# Designing a minibinder against a DjlA N-terminal domain protein

Our target was a co-chaperone DjlA N-terminal domain-containing protein from Hyphomicrobiales.

Target sequence: MFDQLRRLLSDFTGEGEHDAFAVDDWRVAAAAMLVSLIGADGVATEREKTVLHDVLKARFSLDEAETADLMEAARRREADSIDLYGFTSVLKRSLDAEGRAGVVEMMWEIVFADGAAHELEDSIVWRAADLLGVSDRERVELKRRIAARVRPAGVEQV

Starting binder: QPRRRRIRRFLRLLFRYFRRNGGDGEARRRADILWFLSRRARRNGDAAALEAIEAYALFLLLRLQQ

The two are predicted to dock like this:
């Protein structure tokens, strides 16, 4: 019943503009890919959800309400997905090479959130980067940059 | 949770294989599908789905080793 009311109101008010993030918005596709990485067994911890929240908020320059809206839209989009191609198609149409590399960088931020990348998630990022057309050289550089961030401050490099 | 560990191990081996060897697009897409479906089945507590996913992941892995 309330779904019917909601649909009716959307028709009157231009429903696509009211979701802060439409389902085919490239930011939703990017965020959904990040959702697909959290929770190694498909169930994210509160810490993993917080990392995702902070990454989205910072990288998209969102306020708290916008971040919550994006996370919910991404959760719904990921829940309806069965492959990476649906996300990467949107991103390739919407972003230049620098933007696509930025998405891969966010994926590394998520994968390294707990200090070390598990092989499966590492391979998923590699798969996504391949589908996004990010070069092997850039993939290595992005991974190296993010991995370096988890090194303790004050450790001398030799 | 032995079944979940086996599914994760099979997926790890499948994605490792395709990363190293390229693989055809259909086989790689099936690995993607298994990854997303296993996450959904885990969230929903769907034991029958997890059983089917485990069997299919193992089947794909054995086919690649031939």
């Amino acid at each position: 019943m309330f779904d019917q009311l909601r649909r009716l109101l959307s028709d009157f008010t231009g429903e696509g503009e009211h979701d802060a993030f439409a389902v085919d918005d490239w930011r939703v596709a990017a965020a959904a890919m990040l959702v697909s990485l959290i929770g190694a067994d498909g169930v994210a911890t509160e810490r993993e959800k917080t990392v995702l929240h902070d990454v989205l908020k910072a990288r998209f320059s969102l306020d708290e309400a916008e971040t919550a809206d994006l996370m919910e839209a991404a959760r719904r989009r990921e829940a309806d997905s069965i492959d990476l191609y649906g996300f990467t198609s949107v991103l390739k149409r919407s972003l230049d090479a620098e933007g696509r590399a930025g998405v891969v960088e966010m994926m590394w931020e998520i994968v390294f959130a707990d200090g070390a990348a598990h092989e499966l998630e590492d391979s998923i990022v590699w798969r996504a980067a391949d589908l996004l057309g990010v070069s092997d050289r850039e993939r290595v550089e992005l991974k190296r940059r993010i991995a370096a961030r988890v090194r303790p401050a004050g450790v001398e490099q030799v | 949770q032995p079944r979940r560990r086996r599914i994760r191990r099979f997926l790890r081996l499948l994605f490792r294989y395709f990363r190293r060897n390229g693989g055809d697009g259909e086989a790689r897409r099936r690995a993607d599908i298994l990854w997303f479906l296993s996450r959904r089945a885990r969230r929903n507590g769907d034991a029958a789905a997890l059983e089917a996913i485990e069997a299919y992941a193992l089947f794909l892995l054995l086919r690649l080793q031939q």

Every structure and outcome here came from computational prediction, not measurement.

## F36K and R42Y

For the F36K and R42Y variant, the predicted strength of binding shrank sharply. In the binder's second helix, F36 had nestled among target residues S36, S81, I82, D83, L84 and F87, while R42 lay against target D41 and V43. The candidate could not be placed reliably, perhaps because charged lysine suited that partly greasy patch poorly.

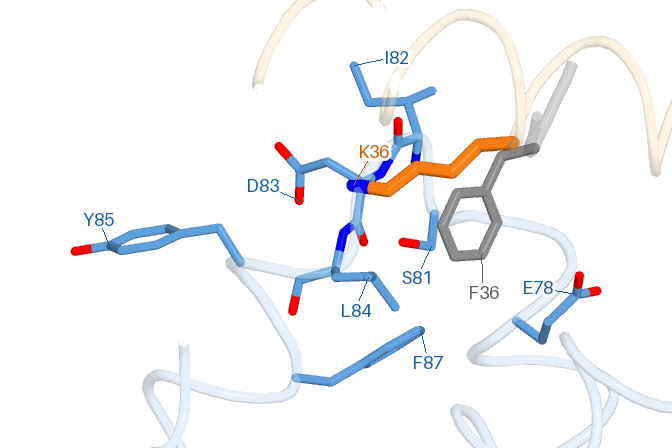
F36K laid onto the earlier pose near target I82, L84 and F87, with the old side chain gray, the new orange and target residues blue. Throughout, dashed lines are the polar contacts of just the one model drawn; only those that persist from model to model count as bonds in the text.

## F15Y and R42I

Modeling suggested that, upon F15Y and R42I, the binder gained affinity. In the first helix, tyrosine kept phenylalanine's contacts with target L120, I124 and R127 and added S123, a plausible neighbor for a hydroxyl. I42 traded target D41 and V43 for G42. Either change could have helped, and both entered the baseline.

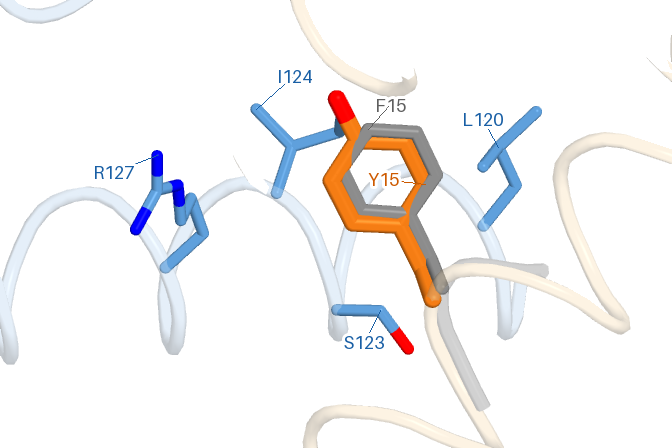
F15Y with target L120, S123, I124 and R127.

## F36M and R43I

With F36M and R43I, the modeled association deteriorated badly. Methionine reached much of the ring's patch but missed target D83 and L84. Isoleucine could not keep R43's salt bridge to target E78, and only grazed G42. Both losses probably mattered, and we kept the baseline.

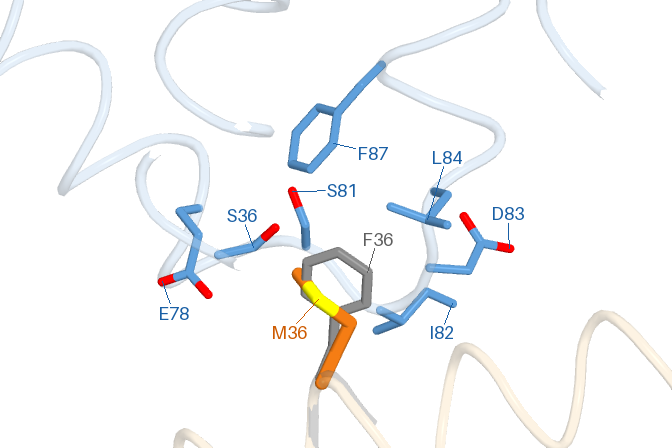
F36M with target I82, D83, L84 and F87.

## L13K and F36A

For the L13K and F36A variant, predicted binding weakened greatly. Binder position 13 had no lasting target contact either way. Alanine at 36 retained only target I82, the pose shifted, and the binder's L11 and W35 came off target L120. Removing the ring seemed the likelier cause.

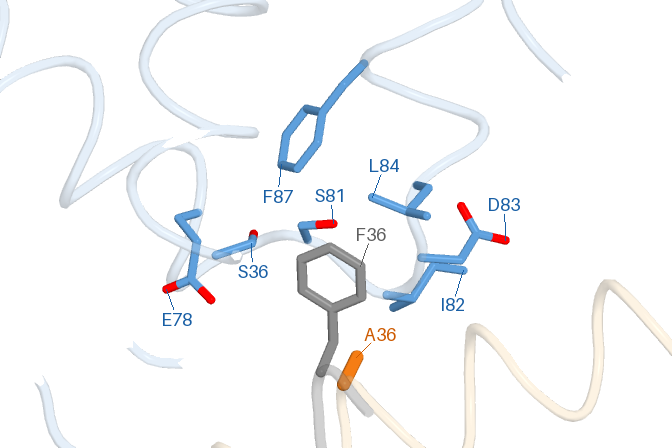
F36A with target I82, L84 and F87.

## R28D and F36M

Modeling suggested that, upon R28D and F36M, the binder lost much of its affinity. R28, in the second helix, had paired with target D130 while sitting near the like-charged R127; aspartate paired with R127 instead. Methionine missed target L84 and F87, so relieving the repulsion may have been too little to offset the missing ring.

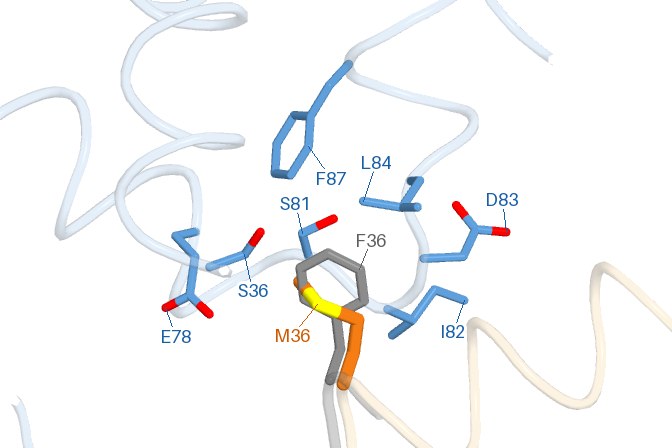
F36M with target I82, L84 and F87.

## R40N and I42L

With R40N and I42L, the predicted association deteriorated severely, leaving no dependable pose. The binder's R40 had hydrogen-bonded to the backbone of target A79 and S81, and I42 had rested on G42. Asparagine may have been too short to reach, though leucine could have shared the blame.

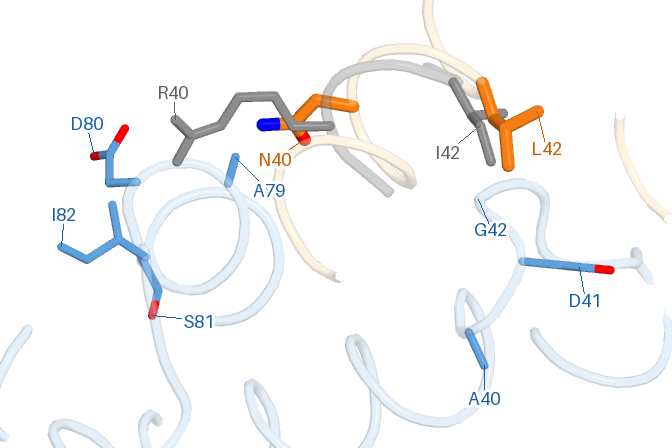
R40N and I42L with target G42, A79 and S81.

## L11A and R19Q

For the L11A and R19Q variant, computed binding fell steeply, and the docking became uncertain. In the first helix, L11 had touched target L120, while R19 paired with D122 and lay on W126, near the like-charged K143. The candidate gave up both nonpolar bulk and a charge, and we could not separate their effects.

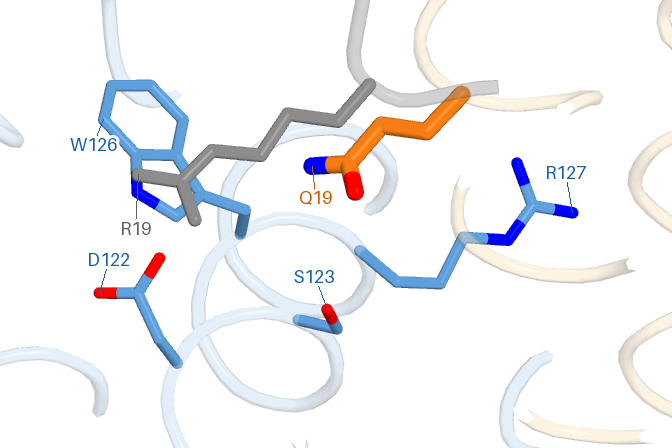
R19Q with target D122, S123 and W126.

## R4W and Y15D

Modeling suggested that, upon R4W and Y15D, affinity dropped heavily, with no trustworthy complex. The binder's R4 had only brushed target D41, but Y15 had covered L120, S123, I124 and R127. A short, charged aspartate was presumably a poor cover for that leucine and isoleucine.

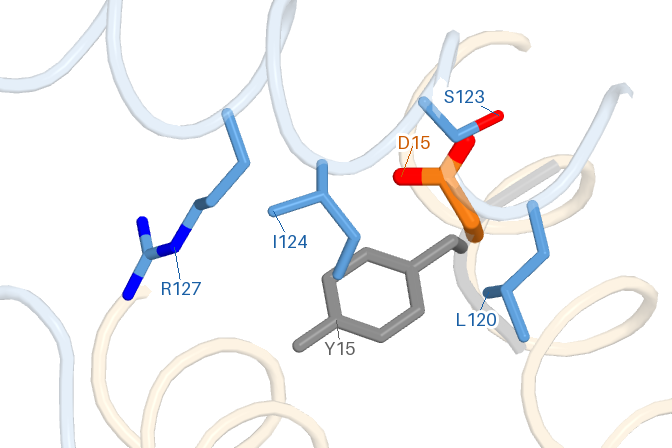
Y15D laid onto the earlier pose near target L120, I124 and R127.

## L11F and D32E

With L11F and D32E, the modeled association worsened markedly. In the second helix, glutamate kept aspartate's salt bridge to target R127 and added a hydrogen bond to the L84 backbone. But F11 scarcely met target L120, the binder's W35 left it, and Y15 came off target I124 and R127. The larger side chains may have disturbed the fit.

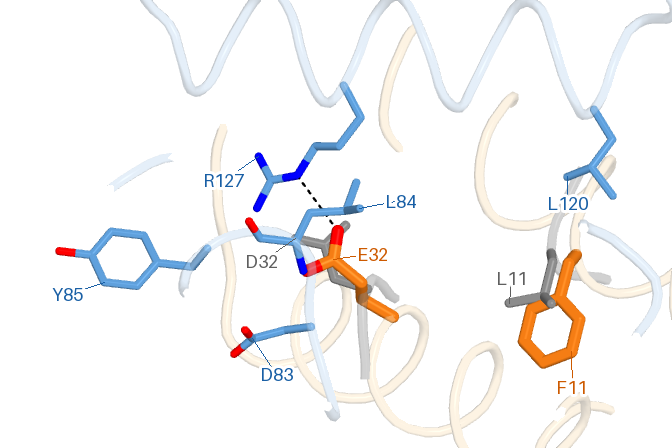
L11F and D32E with target L84, L120 and R127.

## R8M and R39L

For the R8M and R39L variant, predicted binding shrank drastically, and no convincing pose emerged. The binder's R8 had lain on target L120 and paired with E121. R39 had paired with target E78 and hydrogen-bonded to the backbone of V35, S36 and I38. Neither nonpolar replacement could supply those polar interactions.

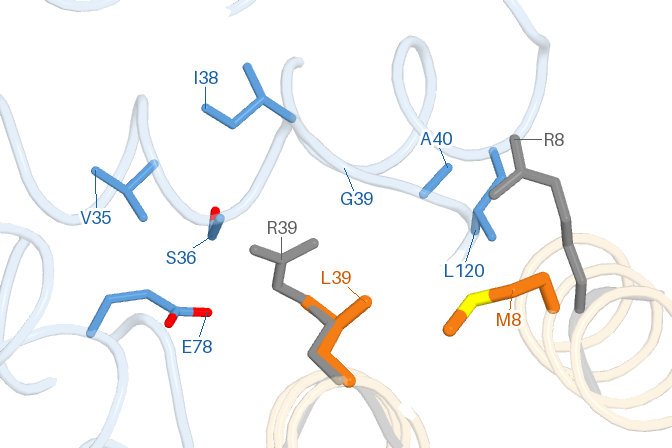
R8M and R39L laid onto the earlier pose near target V35, S36, I38, E78 and L120.

## R8Y and Y15F

Modeling suggested that, upon R8Y and Y15F, the binder lost substantial affinity. F15 touched the same target residues as tyrosine had. Y8 lay against target D41 and L120 but lacked the E121 salt bridge, and the binder's W35 slipped off L120. That pointed toward position 8, without excluding a role for the hydroxyl at 15.

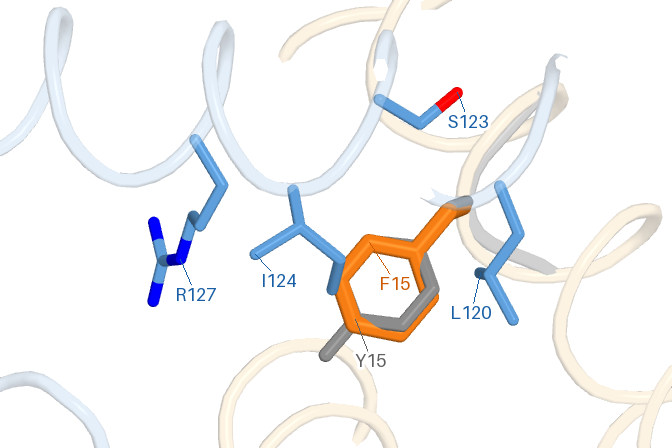
Y15F with target L120, S123, I124 and R127, the old binder laid onto the new pose.

## W35Y and A57S

With W35Y and A57S, the predicted association improved. In the second helix, tyrosine preserved tryptophan's packing on target L120 and I124 and added a hydrogen bond to the backbone of target S36. Position 57, in the third helix, stayed off the interface. The new bond was a plausible explanation, though untested alone, and both changes joined the baseline.

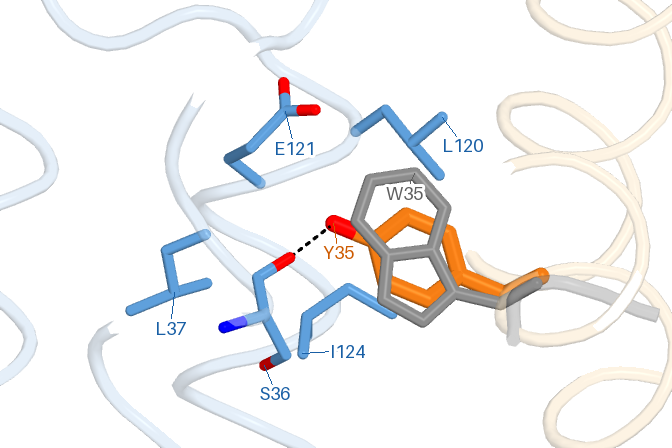
W35Y with target S36, L120 and I124.

## Y15W and L37F

For the Y15W and L37F variant, computed binding declined steeply, and the binder's placement was unreliable. Its L37 had hardly reached target I82, whereas Y15 had fitted against L120, S123, I124 and R127. Tryptophan may have been too bulky there, or F37 may have upset the binder's own packing.

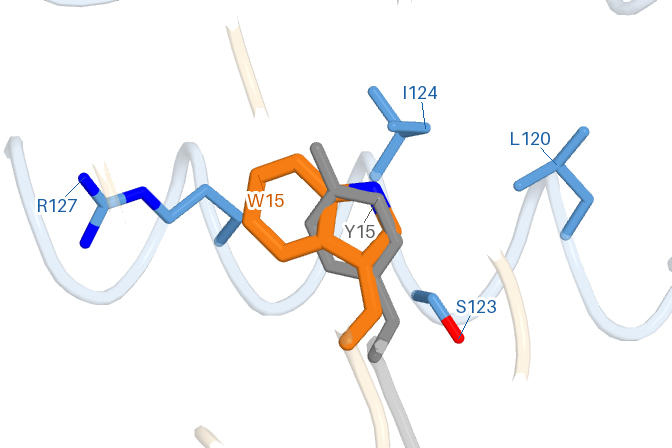
Y15W with target L120, S123, I124 and R127.

## L11I and F36E

Modeling suggested that, upon L11I and F36E, much of the affinity disappeared, along with any credible pose. Isoleucine reshaped the side chain that had met target L120. Glutamate put a negative charge where the ring had met target I82, L84 and F87, close to acidic D83, probably the greater disruption.

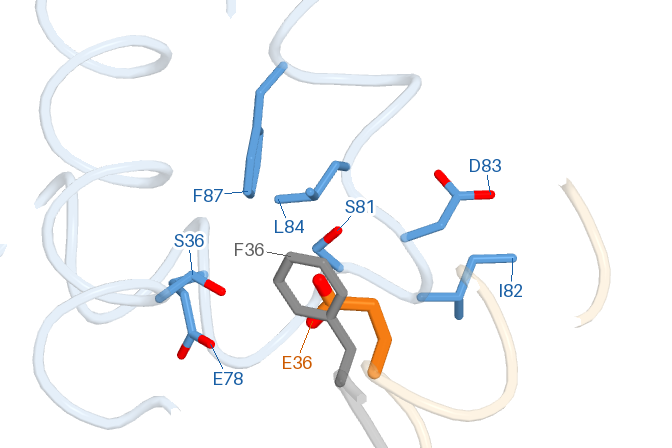
F36E with target I82, D83, L84 and F87.

## R12E and Y35L

With R12E and Y35L, the modeled association deteriorated greatly. In the first helix, R12's salt bridge to target E119 became a meeting of like charges. L35 still touched target L120 and I124 but could not hydrogen-bond to S36, and the binder's Y15 lost its hold on L120 and I124. Repulsion and looser packing may both have contributed.

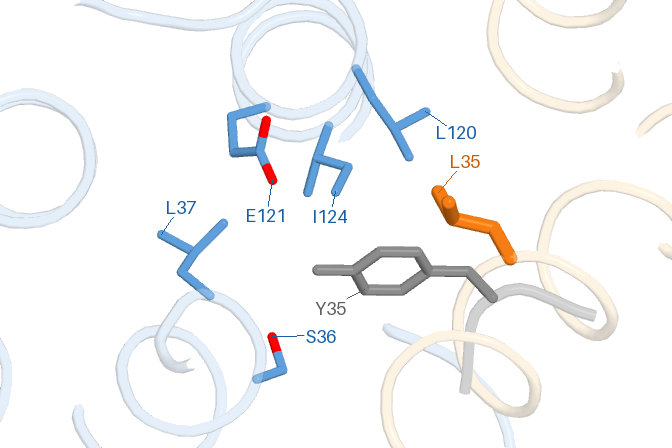
Y35L with target S36, L120 and I124.

## R19E and R63S

For the R19E and R63S variant, the predicted strength of binding shrank. Glutamate hydrogen-bonded to target S123 but gave up arginine's salt bridge with D122 and its packing on W126, apparently a poor trade. Position 63, in the binder's third helix, had no stable target contact before or after.

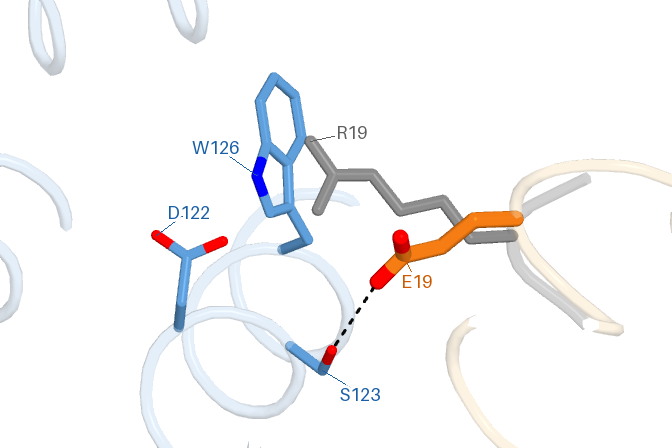
R19E with target D122, S123 and W126.

## R8M and R16H

Modeling suggested that, upon R8M and R16H, the binder lost affinity. M8 exchanged target L120 and E121 for D41, and the binder's L11 also left L120. H16 made no lasting contact where arginine had paired with target E119. The first helix seemed to need its positive charges along this acidic stretch.

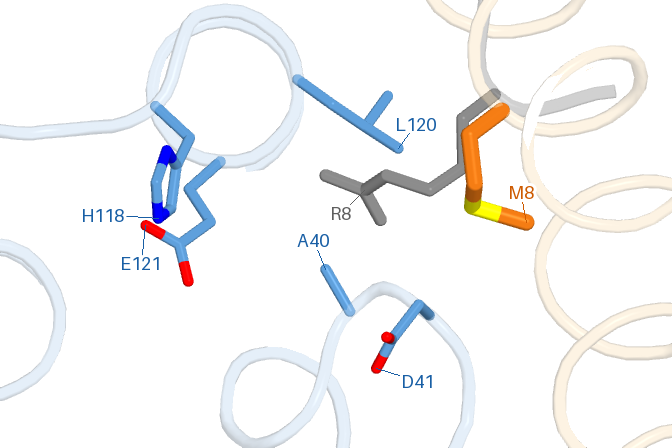
R8M with target D41, L120 and E121.

## D24S and R28K

With D24S and R28K, the predicted association improved, and both changes entered the baseline. Binder position 24, in a loop, stayed clear of the target. Lysine remained against the like-charged target R127 and lost the D130 salt bridge, so the local contacts did not explain the gain. Elsewhere, the binder's R19 and Y35 gained hydrogen bonds to target S123 and E121, respectively, while D32 left target D83.

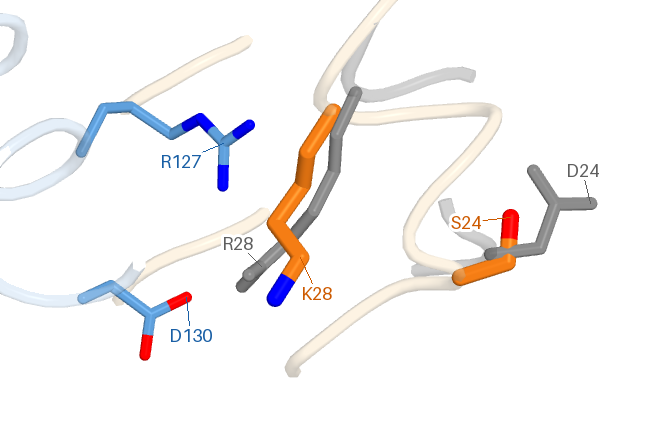
D24S and R28K with target R127 and D130.

## What this target wanted

The best design carried F15Y, D24S, R28K, W35Y, R42I and A57S. It was predicted to bind far better than the start, with a confidently modeled interface.

Final binder: QPRRRRIRRFLRLLYRYFRRNGGSGEAKRRADILYFLSRRAIRNGDAAALEAIEAYSLFLLLRLQQ

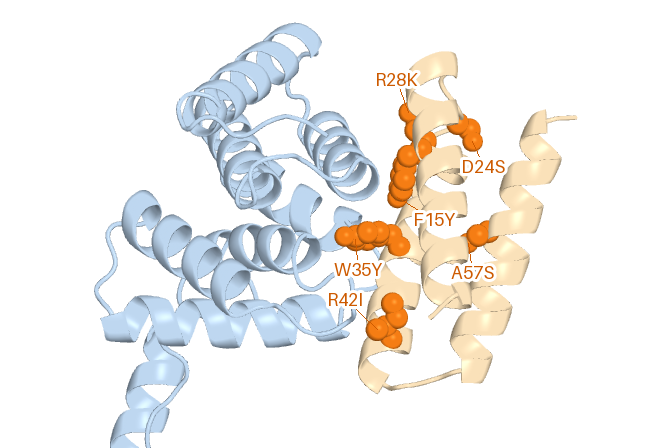
The final complex, with the target pale blue, the binder pale orange and side chains that differ from the start as orange spheres.

Because changes came in pairs, our lessons about single positions remained inferences. The predictions favored phenylalanine at binder position 36, against target I82, L84 and F87; every candidate that replaced it fared far worse. Over target L120 and I124, they favored tyrosines at 15 and 35, combining a ring with a hydroxyl, with leucine at 11 also covering L120.

Around that core, they favored binder arginines: 8 facing target E121, 12 and 16 facing E119, 19 facing D122, and 39 and 43 facing E78. Arginines 39 and 40 also offered long hydrogen-bond donors to the target backbone, while the binder's aspartate 32 paired with target R127. Lysine 28 and isoleucine 42 were accommodated, though their own contributions stayed unclear.

The predictions argued against shrinking or charging the aromatic positions, enlarging 11 or 15, and neutralizing or reversing the arginines that faced the target's acids at E78 and from E119 to D122.